# Side-chain swaps in an antibody against a plant U-box domain

The target is the U-box domain of U-box domain-containing protein 26 from Arabidopsis thaliana, and the binder is an antibody Fv. All structures here are predicted, and every verdict on binding is computed from them, not measured.

Target sequence: QIPYHFRCPISLDLMSDPVTISTGQTYDRTSIDSWIAMGNTTCPVTRVALSDFTLIPNHTLRRLIQEWCVANRSN

Starting design: VH: QVQLVQSGAEVKKPGSSVKVSCKASGGSDSINYIHWVRQAPGQGLEYLGYIIMLFGKANYNEKFKGRVTITADKSTSTAYMELSSLRSEDTAVYYCARTDASYDGHAGHYWGQGTMVTVSS VL: DVVMTQSPLSLPVTLGQPASISCRSSQSLLDSDDNIYRYWFQQRPGQSPRRLIYKVSTRDSGVPDRFSGSGSGTDFTLKISRVEAEDVGVYYCMQEENGLQTFGQGTKLEIK

Backbone model:
């Protein structure tokens, strides 16, 4: 069971590269990149228009996910 | 207001396959998921799997892995569920249901009308 | 595999009386937001299912306030404070894990 806060709201899978967009929502980079690459200009979850396309890495969340993976890799 | 319209009832022989369609109309440009759930006569709900419409990526209930295939055609907003190697036990009403990527959307929020699939010799 | 066990499976109720349906999951959820993954559905005779409750206790739009949900961990309850004729049908609990759903067996509510 993947913890709720570690999964991407788009793919529903564990994030490998969590990034935060202008609305404050965090997604896996590949998922949000695909959304934007298809011509979408809104936040997928909130539907609010994006003020820019800057993706800010969430280093703390990435570290927490990596630590969780190490603790659970035998599963 | 999202509407899900499913393909019509089917009568199939054992050993064949069936493909049920689910066309969504209306709704927003949100990320959405199409789930497939079946119900044998007089029985409860049984989950088959879902697809992420944006990516065409499907995930399955392990019980049905190998027999069920869920696909999507994004250009027509249509999802498909195909069940192979049919048996009489597969006789059921097959439902599609849509959830959206929001905090109220990971269970069936919009349901299709159901498609009766009858498997008989 | 997760198993959702409902009790009772058959629930005859006199009009105007309360009803209570229990659901137990064989597996507790492991994250701090385990409430978000629990749901109740209603299926009236001859109809598609509809969602009644999500996030354990939040009523869906249009669901009367006589329906309430509660619970934590592995145990969840749906209550109907005063059963009406329109409440006849089958009720299912459901738990979601990574998008995959598991339904209970169903509880058939009937007016006696």
């Amino acid at each position: 069971q993947i913890p709720y806060h570690f999964r991407c709201p788009i793919s529903l899978d564990l994030m490998s590269d969590p990034v935060t967009i202008s609305t404050g929502q965090t997604y896996d980079r590949t998922s949000i990149d695909s959304w934007i690459a298809m011509g979408n200009t809104t936040c997928p979850v909130t539907r609010v228009a994006l003020s820019d396309f800057t993706l800010i890495p969430n280093h703390t969340l990435r570290r927490l996910i990596q630590e969780w993976c190490v603790a659970n890799r035998s599963n | 207001q999202v509407q899900l319209v499913q393909s019509g009832a089917e009568v199939k022989k054992p050993g064949s396959s069936v493909k049920v369609s689910c066309k969504a109309s209306g709704g927003s440009d949100s990320i959405n998921y199409i789930h497939w759930v079946r119900q044998a006569p007089g029985q409860g709900l049984e989950y088959l799997g879902y697809i992420i419409m944006l990516f065409g990526k499907a995930n399955y209930n392990e019980k049905f892995k190998g027999r069920v295939t869920i696909t999507a055609d994004k250009s027509t907003s249509t999802a498909y569920m195909e069940l192979s190697s049919l048996r009489s036990e597969d006789t059921a009403v097959y439902y599609c249901a849509r959830t959206d990527a929001s905090y109220d959307g990971h269970a069936g929020h919009y349901w299709g009308q159901g498609t009766m699939v009858t498997v008989s010799s | 595999d997760v198993v959702m066990t409902q009790s009772p499976l058959s629930l005859p109720v006199t009009l105007g009386q309360p009803a209570s349906i229990s659901c137990r999951s064989s597996q507790s959820l492991l994250d701090s937001d385990d409430n978000i993954y629990r749901y109740w559905f209603q299926q009236r005779p001859g109809q598609s299912p509809r969602r009644l409750i999500y996030k354990v206790s939040t009523r869906d739009s249009g669901v009367p306030d006589r329906f309430s949900g509660s619970g934590s961990g592995t145990d969840f309850t749906l209550k109907i404070s005063r059963v009406e004729a329109e409440d006849v049908g089958v009720y299912y609990c459901m738990q979601e894990e990574n998008g995959l759903q598991t339904f209970g067996q169903g509880t058939k509510l009937e007016i006696k």

Residues are numbered sequentially along each chain, and antibody residues are marked heavy or light.

The starting design sits mostly on target loops. Heavy Y33 hydrogen-bonds to the backbone of target P9 and I10, while heavy I52 and Y50 cover target S11 and L12. Heavy I31 lies against target I10, W35 and P44, and heavy L54 and F55 reach the helix bearing W35. Heavy K57 and D100 form salt bridges with target D13 and R47. The light chain meets target Q1, Y4 and R7. Each mutant is made from, and compared with, the best design so far, called the parent.

Mutant 1. With heavy A101L, the binder is predicted to hold the target more tightly. This CDR-H3 alanine only grazes target P9 and V45. Leucine packs against both, adds target I10 and P44, and hydrogen-bonds through its backbone to target R47. Its longer side chain probably fills a hydrophobic patch that alanine leaves open. This mutant becomes the parent.

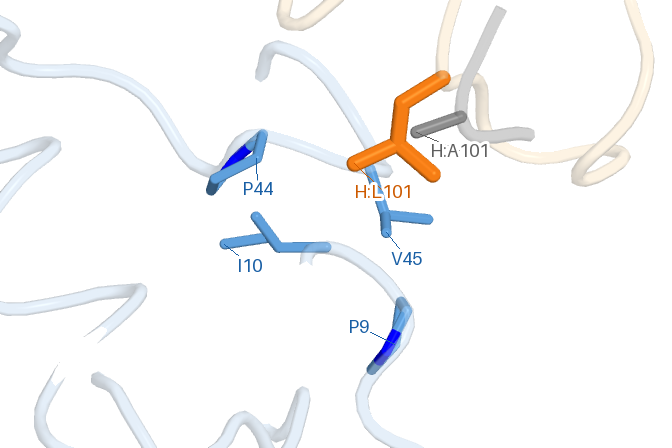
Heavy A101L, with the old side chain gray, the new one orange, and target P9, I10, P44 and V45 blue. These views use one predicted model apiece and draw its polar contacts as dashes; the text counts only contacts that most of the models share.

Mutant 2. Carrying heavy Y33E and light D31S, the binder forms a far weaker predicted interaction than the parent. In CDR-H1, the tyrosine bonds to the target backbone and rests on target L12, whereas light D31 now only brushes target P3. The mutant cannot be placed reliably. Trading the ring for a shorter, charged group is a plausible cause, though neither swap is tested alone.

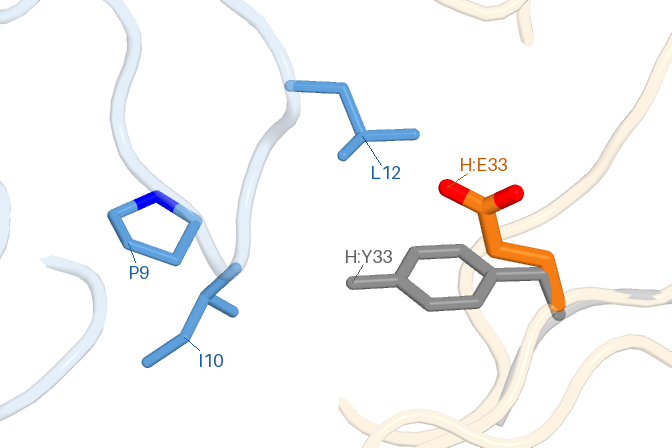
Heavy Y33E, laid onto the parent's pose, with target P9, I10 and L12.

Mutant 3. For heavy Y33T with heavy Y50L, the predicted outcome is a large loss of affinity. Both tyrosines lie against target L12 in the parent, and no dependable pose emerges without them. The smaller replacements may uncover that leucine, and threonine is probably too short to keep the hydrogen bonds to the target backbone.

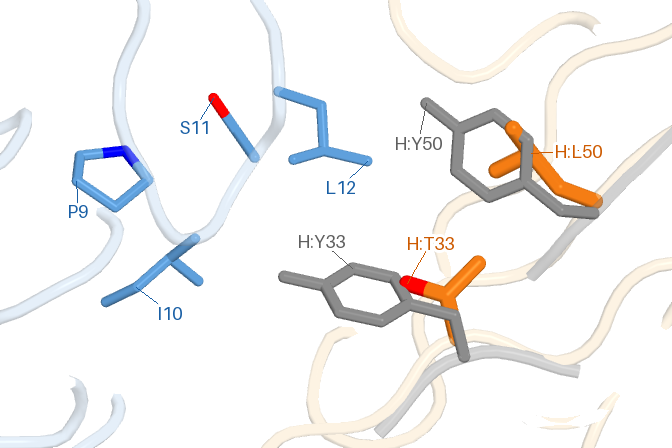
Heavy Y33T and Y50L, laid onto the parent's pose, with target P9, I10, S11 and L12.

Mutant 4. The heavy I52S mutant shows greatly reduced binding in the model. This CDR-H2 isoleucine presses on target S11, and serine's placement is uncertain. The lone swap suggests that nonpolar bulk matters here, even opposite a small polar residue.

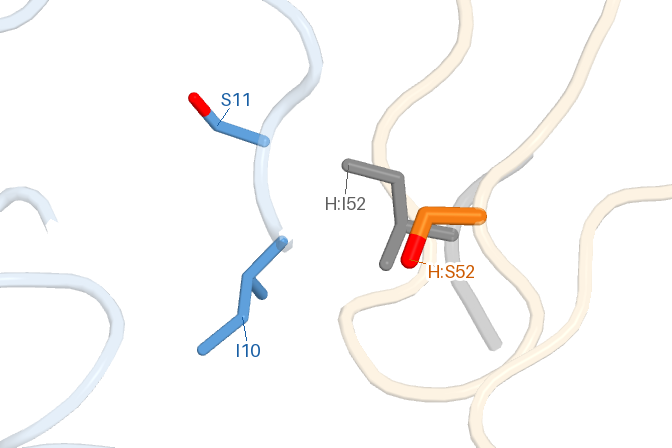
Heavy I52S beside target I10 and S11.

Mutant 5. With heavy I31E, the binder is expected to bind far less tightly. The CDR-H1 isoleucine nestles among target I10, W35 and P44, and glutamate yields no trustworthy pose. Burying a charge among these nonpolar groups is likely to be costly.

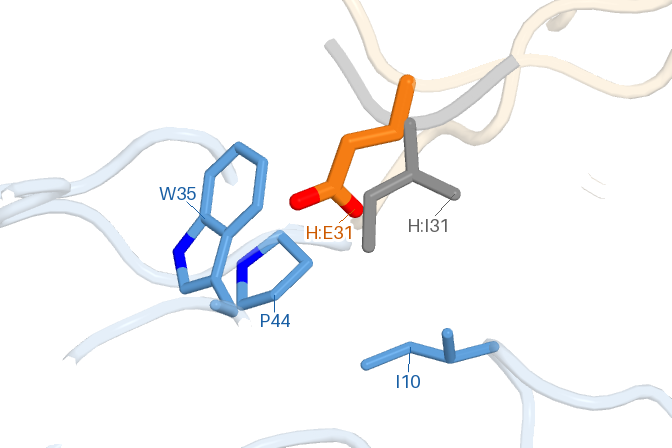
Heavy I31E, laid onto the parent's pose, with target I10, W35 and P44.

Mutant 6. Carrying heavy L101F and light E97M, the binder forms a much weaker modelled interaction than the parent. The leucine fits against target P9, I10, P44 and V45, and the CDR-L3 glutamate touches target Q1. The new contacts are unresolved. A rigid ring may crowd the leucine's site, but the light swap could also contribute.

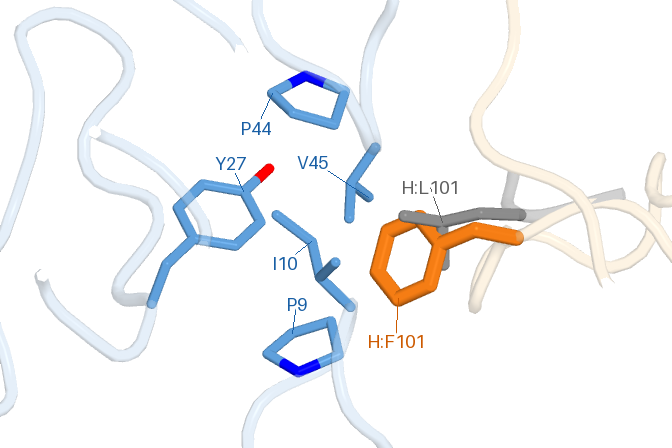
Heavy L101F, laid onto the parent's pose, with target P9, I10, Y27, P44 and V45.

Mutant 7. For heavy I31V with light Y37N, the prediction is a gain of affinity. Valine keeps isoleucine's contacts with target I10, W35 and P44, while the CDR-L1 asparagine gives up tyrosine's packing against target Y4 and R7. Elsewhere, heavy F55 picks up target S11, heavy L54 leaves target M38, and light E96 loses its salt bridge to target R7. These contacts do not readily explain the gain, and neither swap can be credited alone. Both pass into the new parent.

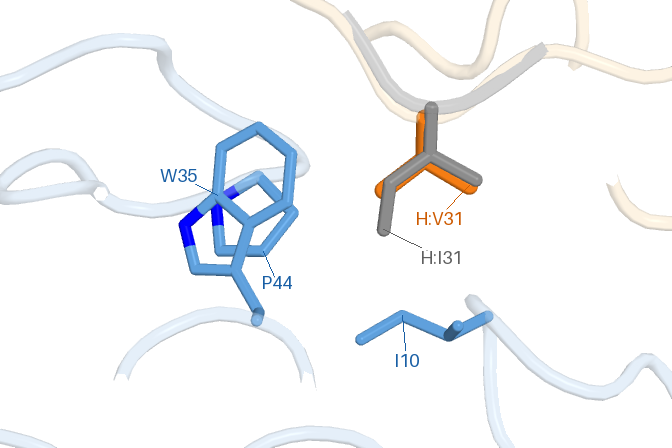
Heavy I31V beside target I10, W35 and P44.

Mutant 8. The mutant with heavy S30L and light S28Q shows sharply reduced predicted binding. In the parent, heavy S30 skims target W35 and R47, and light S28 makes no lasting contact. Leucine might be too bulky at this edge, but without a reliable pose the cause stays open.

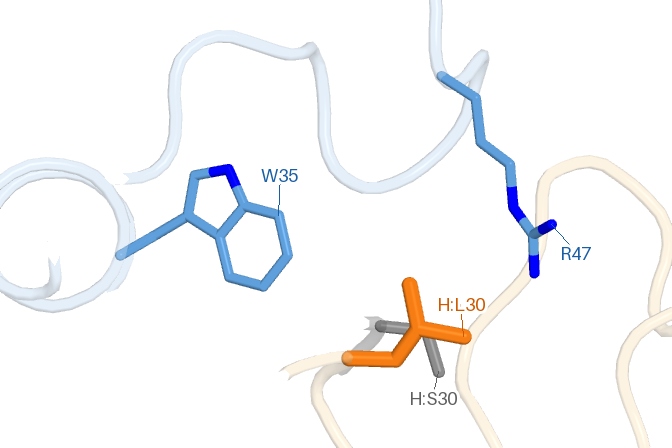
Heavy S30L beside target W35 and R47.

Mutant 9. With heavy S28T and heavy L101F, the binder is computed to bind far less tightly. Heavy S28 hardly reaches target R47 in the parent, while heavy L101 fills the nonpolar patch. This second mutant with phenylalanine there also lacks a settled pose, strengthening the suspicion that the ring fits poorly.

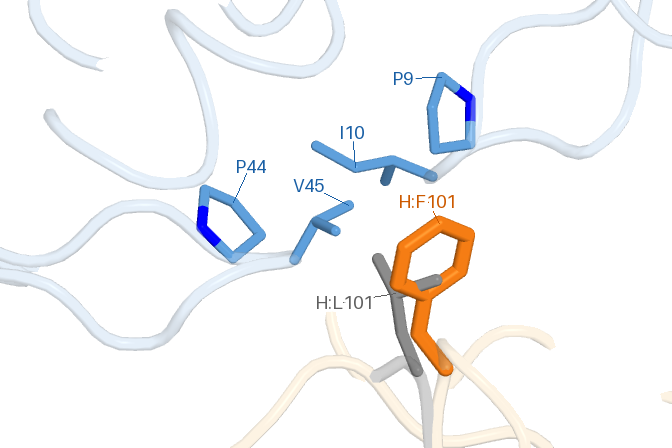
Heavy L101F, laid onto the parent's pose, with target P9, I10, P44 and V45.

Mutant 10. Carrying heavy V31M and light Q27Y, the binder has a far weaker predicted hold than the parent. Valine sits against target I10, W35 and P44, whereas light Q27 only grazes target Q1. The new arrangement is uncertain, but methionine may be too long for a site that accepts compact, branched side chains.

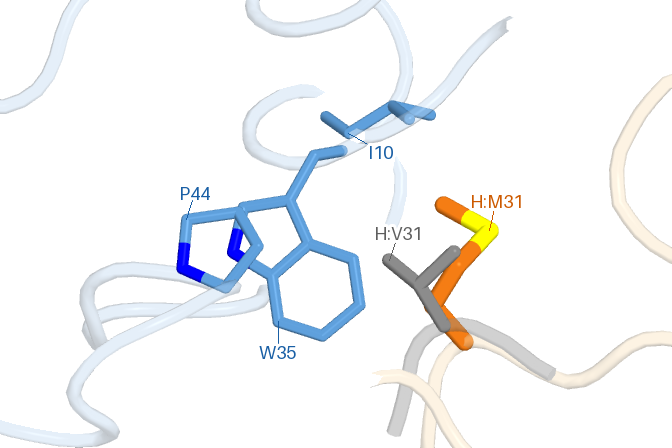
Heavy V31M beside target I10, W35 and P44.

Mutant 11. For heavy V31S with heavy S102V, the computed outcome is a large drop in affinity. No clear pose results. Serine at heavy 31 would offer little hydrophobic surface to target I10, W35 and P44. Valine at heavy 102 adds bulk where the parent just brushes target V45 and R47, so either swap could be responsible.

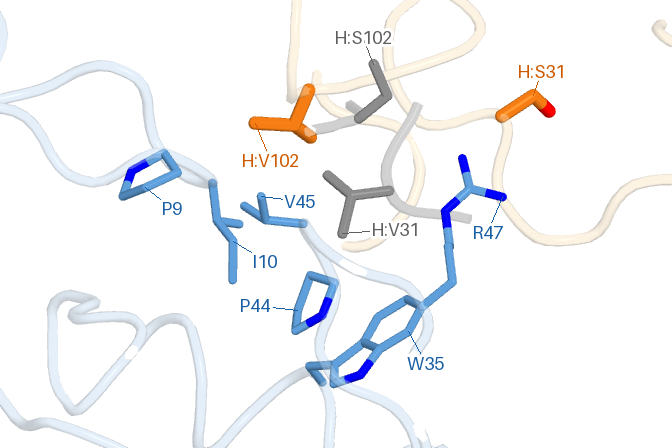
Heavy V31S and S102V, laid onto the parent's pose, with target P9, I10, W35, P44, V45 and R47.

Mutant 12. The mutant with heavy L101S and heavy Y103I shows much poorer predicted binding. Serine keeps the backbone bond to target R47 and adds a hydrogen bond to the backbone of target P9, but loses all of leucine's packing. Isoleucine touches target Q25 and V45, yet lacks tyrosine's backbone-to-backbone bond with V45. Heavy L54 regains target M38, and light E97 regains target Q1. The added contacts apparently cannot repay what CDR-H3 loses.

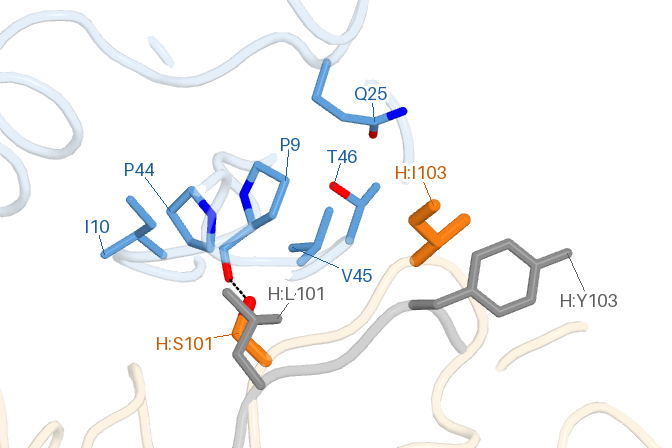
Heavy L101S and Y103I beside target P9, I10, Q25, P44, V45 and T46.

Mutant 13. With heavy S30I and light D31Y, the binder is predicted to bind much less tightly. Both original residues sit at the rim, heavy S30 near target W35 and R47, and light D31 near target P3 and Y4. Larger side chains may crowd these edges, although the mutant's pose is too uncertain to tell.

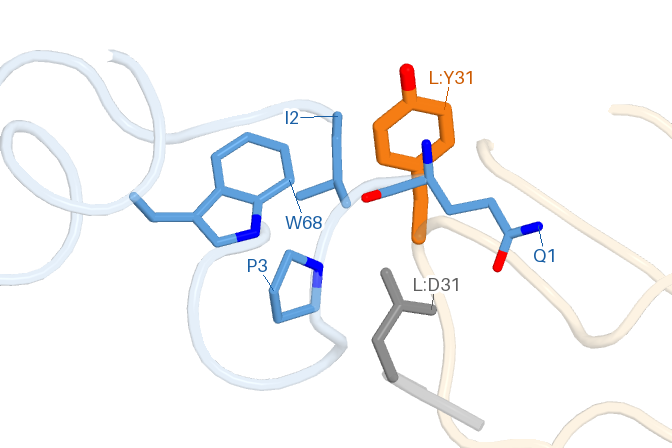
Light D31Y, laid onto the parent's pose, with target Q1, I2, P3 and W68.

Mutant 14. Carrying light E96R, the binder forms a predicted interaction that roughly matches the parent's. This CDR-L3 glutamate has already lost its salt bridge to target R7, and arginine finds no stable partner either. That probably explains why reversing the charge matters so little. The swap is not kept.

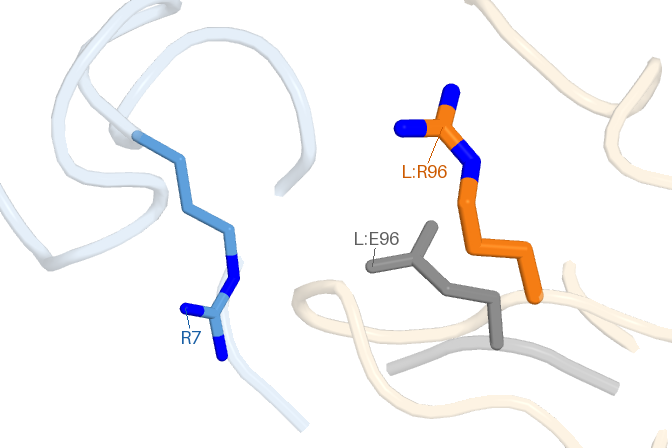
Light E96R with target R7.

Mutant 15. For light Q27L with light G99Q, the expected result is a steep loss of affinity. In the parent, they make only glancing contact with target Q1 and L12, respectively, and the mutant has no reliable placement. Replacing glycine could crowd the interface or strain CDR-L3, but the contacts do not settle the matter.

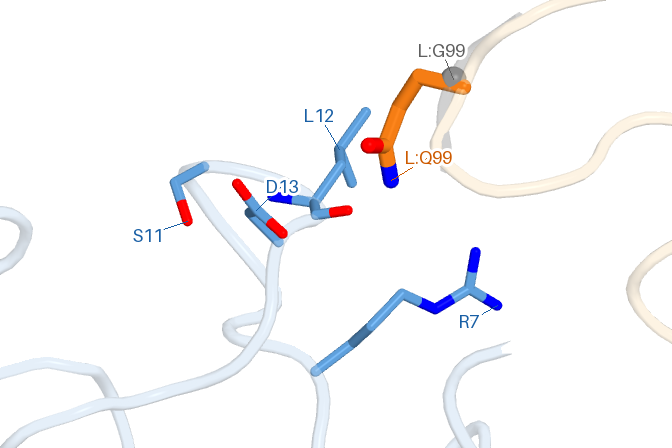
Light G99Q, laid onto the parent's pose, with target R7, S11, L12 and D13.

Mutant 16. The mutant with heavy L54F and heavy K57M shows greatly reduced modelled binding. The leucine lies against target S34 and W35, and the lysine sits just within reach of target D13. The new contacts are unclear. Phenylalanine may fit the helix poorly, and methionine removes a positive charge near an acidic residue.

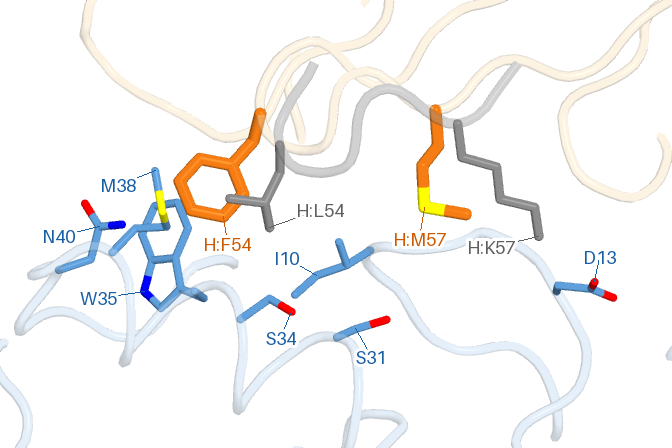
Heavy L54F and K57M beside target I10, D13, S31, S34, W35, M38 and N40.

Mutant 17. With heavy F55L and heavy Y103F, the binder is predicted to bind far more tightly. In CDR-H2, leucine keeps the contacts with target I10, S11 and S31 and lets go of S34. In CDR-H3, phenylalanine preserves both the packing and the backbone bond with target V45. Leucine may fit more easily beside the helix, or shedding a hydroxyl may ease burial of the ring, but the contacts change too little to explain the gain. Both swaps are kept.

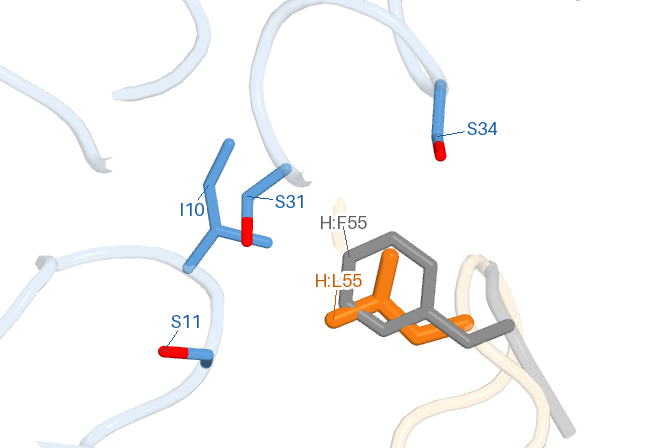
Heavy F55L beside target I10, S11, S31 and S34.

Mutant 17 is the best design overall, with far better predicted binding than the start. It carries heavy I31V, F55L, A101L and Y103F, together with light Y37N.

Final design: VH: QVQLVQSGAEVKKPGSSVKVSCKASGGSDSVNYIHWVRQAPGQGLEYLGYIIMLLGKANYNEKFKGRVTITADKSTSTAYMELSSLRSEDTAVYYCARTDLSFDGHAGHYWGQGTMVTVSS VL: DVVMTQSPLSLPVTLGQPASISCRSSQSLLDSDDNINRYWFQQRPGQSPRRLIYKVSTRDSGVPDRFSGSGSGTDFTLKISRVEAEDVGVYYCMQEENGLQTFGQGTKLEIK

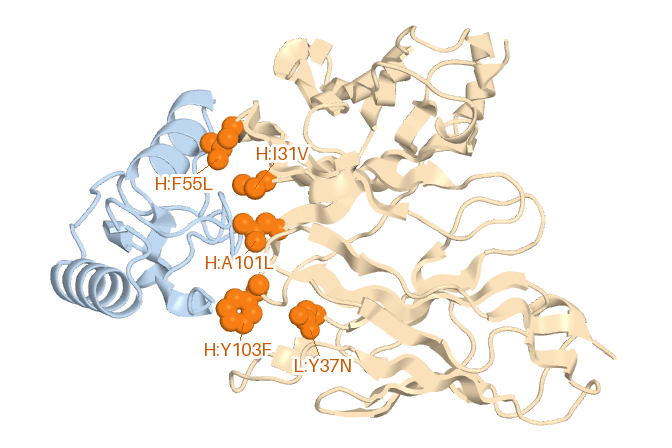
The final complex, with the target pale blue, the binder pale orange, and side chains that differ from the start as orange spheres.

For this target, the predictions favor closely fitted hydrophobic side chains on the surface formed by target P9, I10, W35, P44 and V45. That means valine or isoleucine at heavy 31, leucine at heavy 101, and an aromatic residue at heavy 103 that keeps the backbone bond to target V45. Along target P9 to D13, they favor retaining the hydrogen-bonding heavy Y33, the bulk of heavy Y50 and I52, and the charge of heavy K57. Leucines at heavy 54 and 55 cover the helix in the best design. The light chain supplies edge contacts, with light D33, E97 and N98 meeting target Y4, Q1 and R7.

The predictions most directly disfavor a negative charge at heavy 31 and a small polar residue at heavy 52. Paired swaps also argue, less conclusively, against replacing heavy Y33, placing serine or methionine at heavy 31, placing serine or phenylalanine at heavy 101, and enlarging heavy S30 or light G99.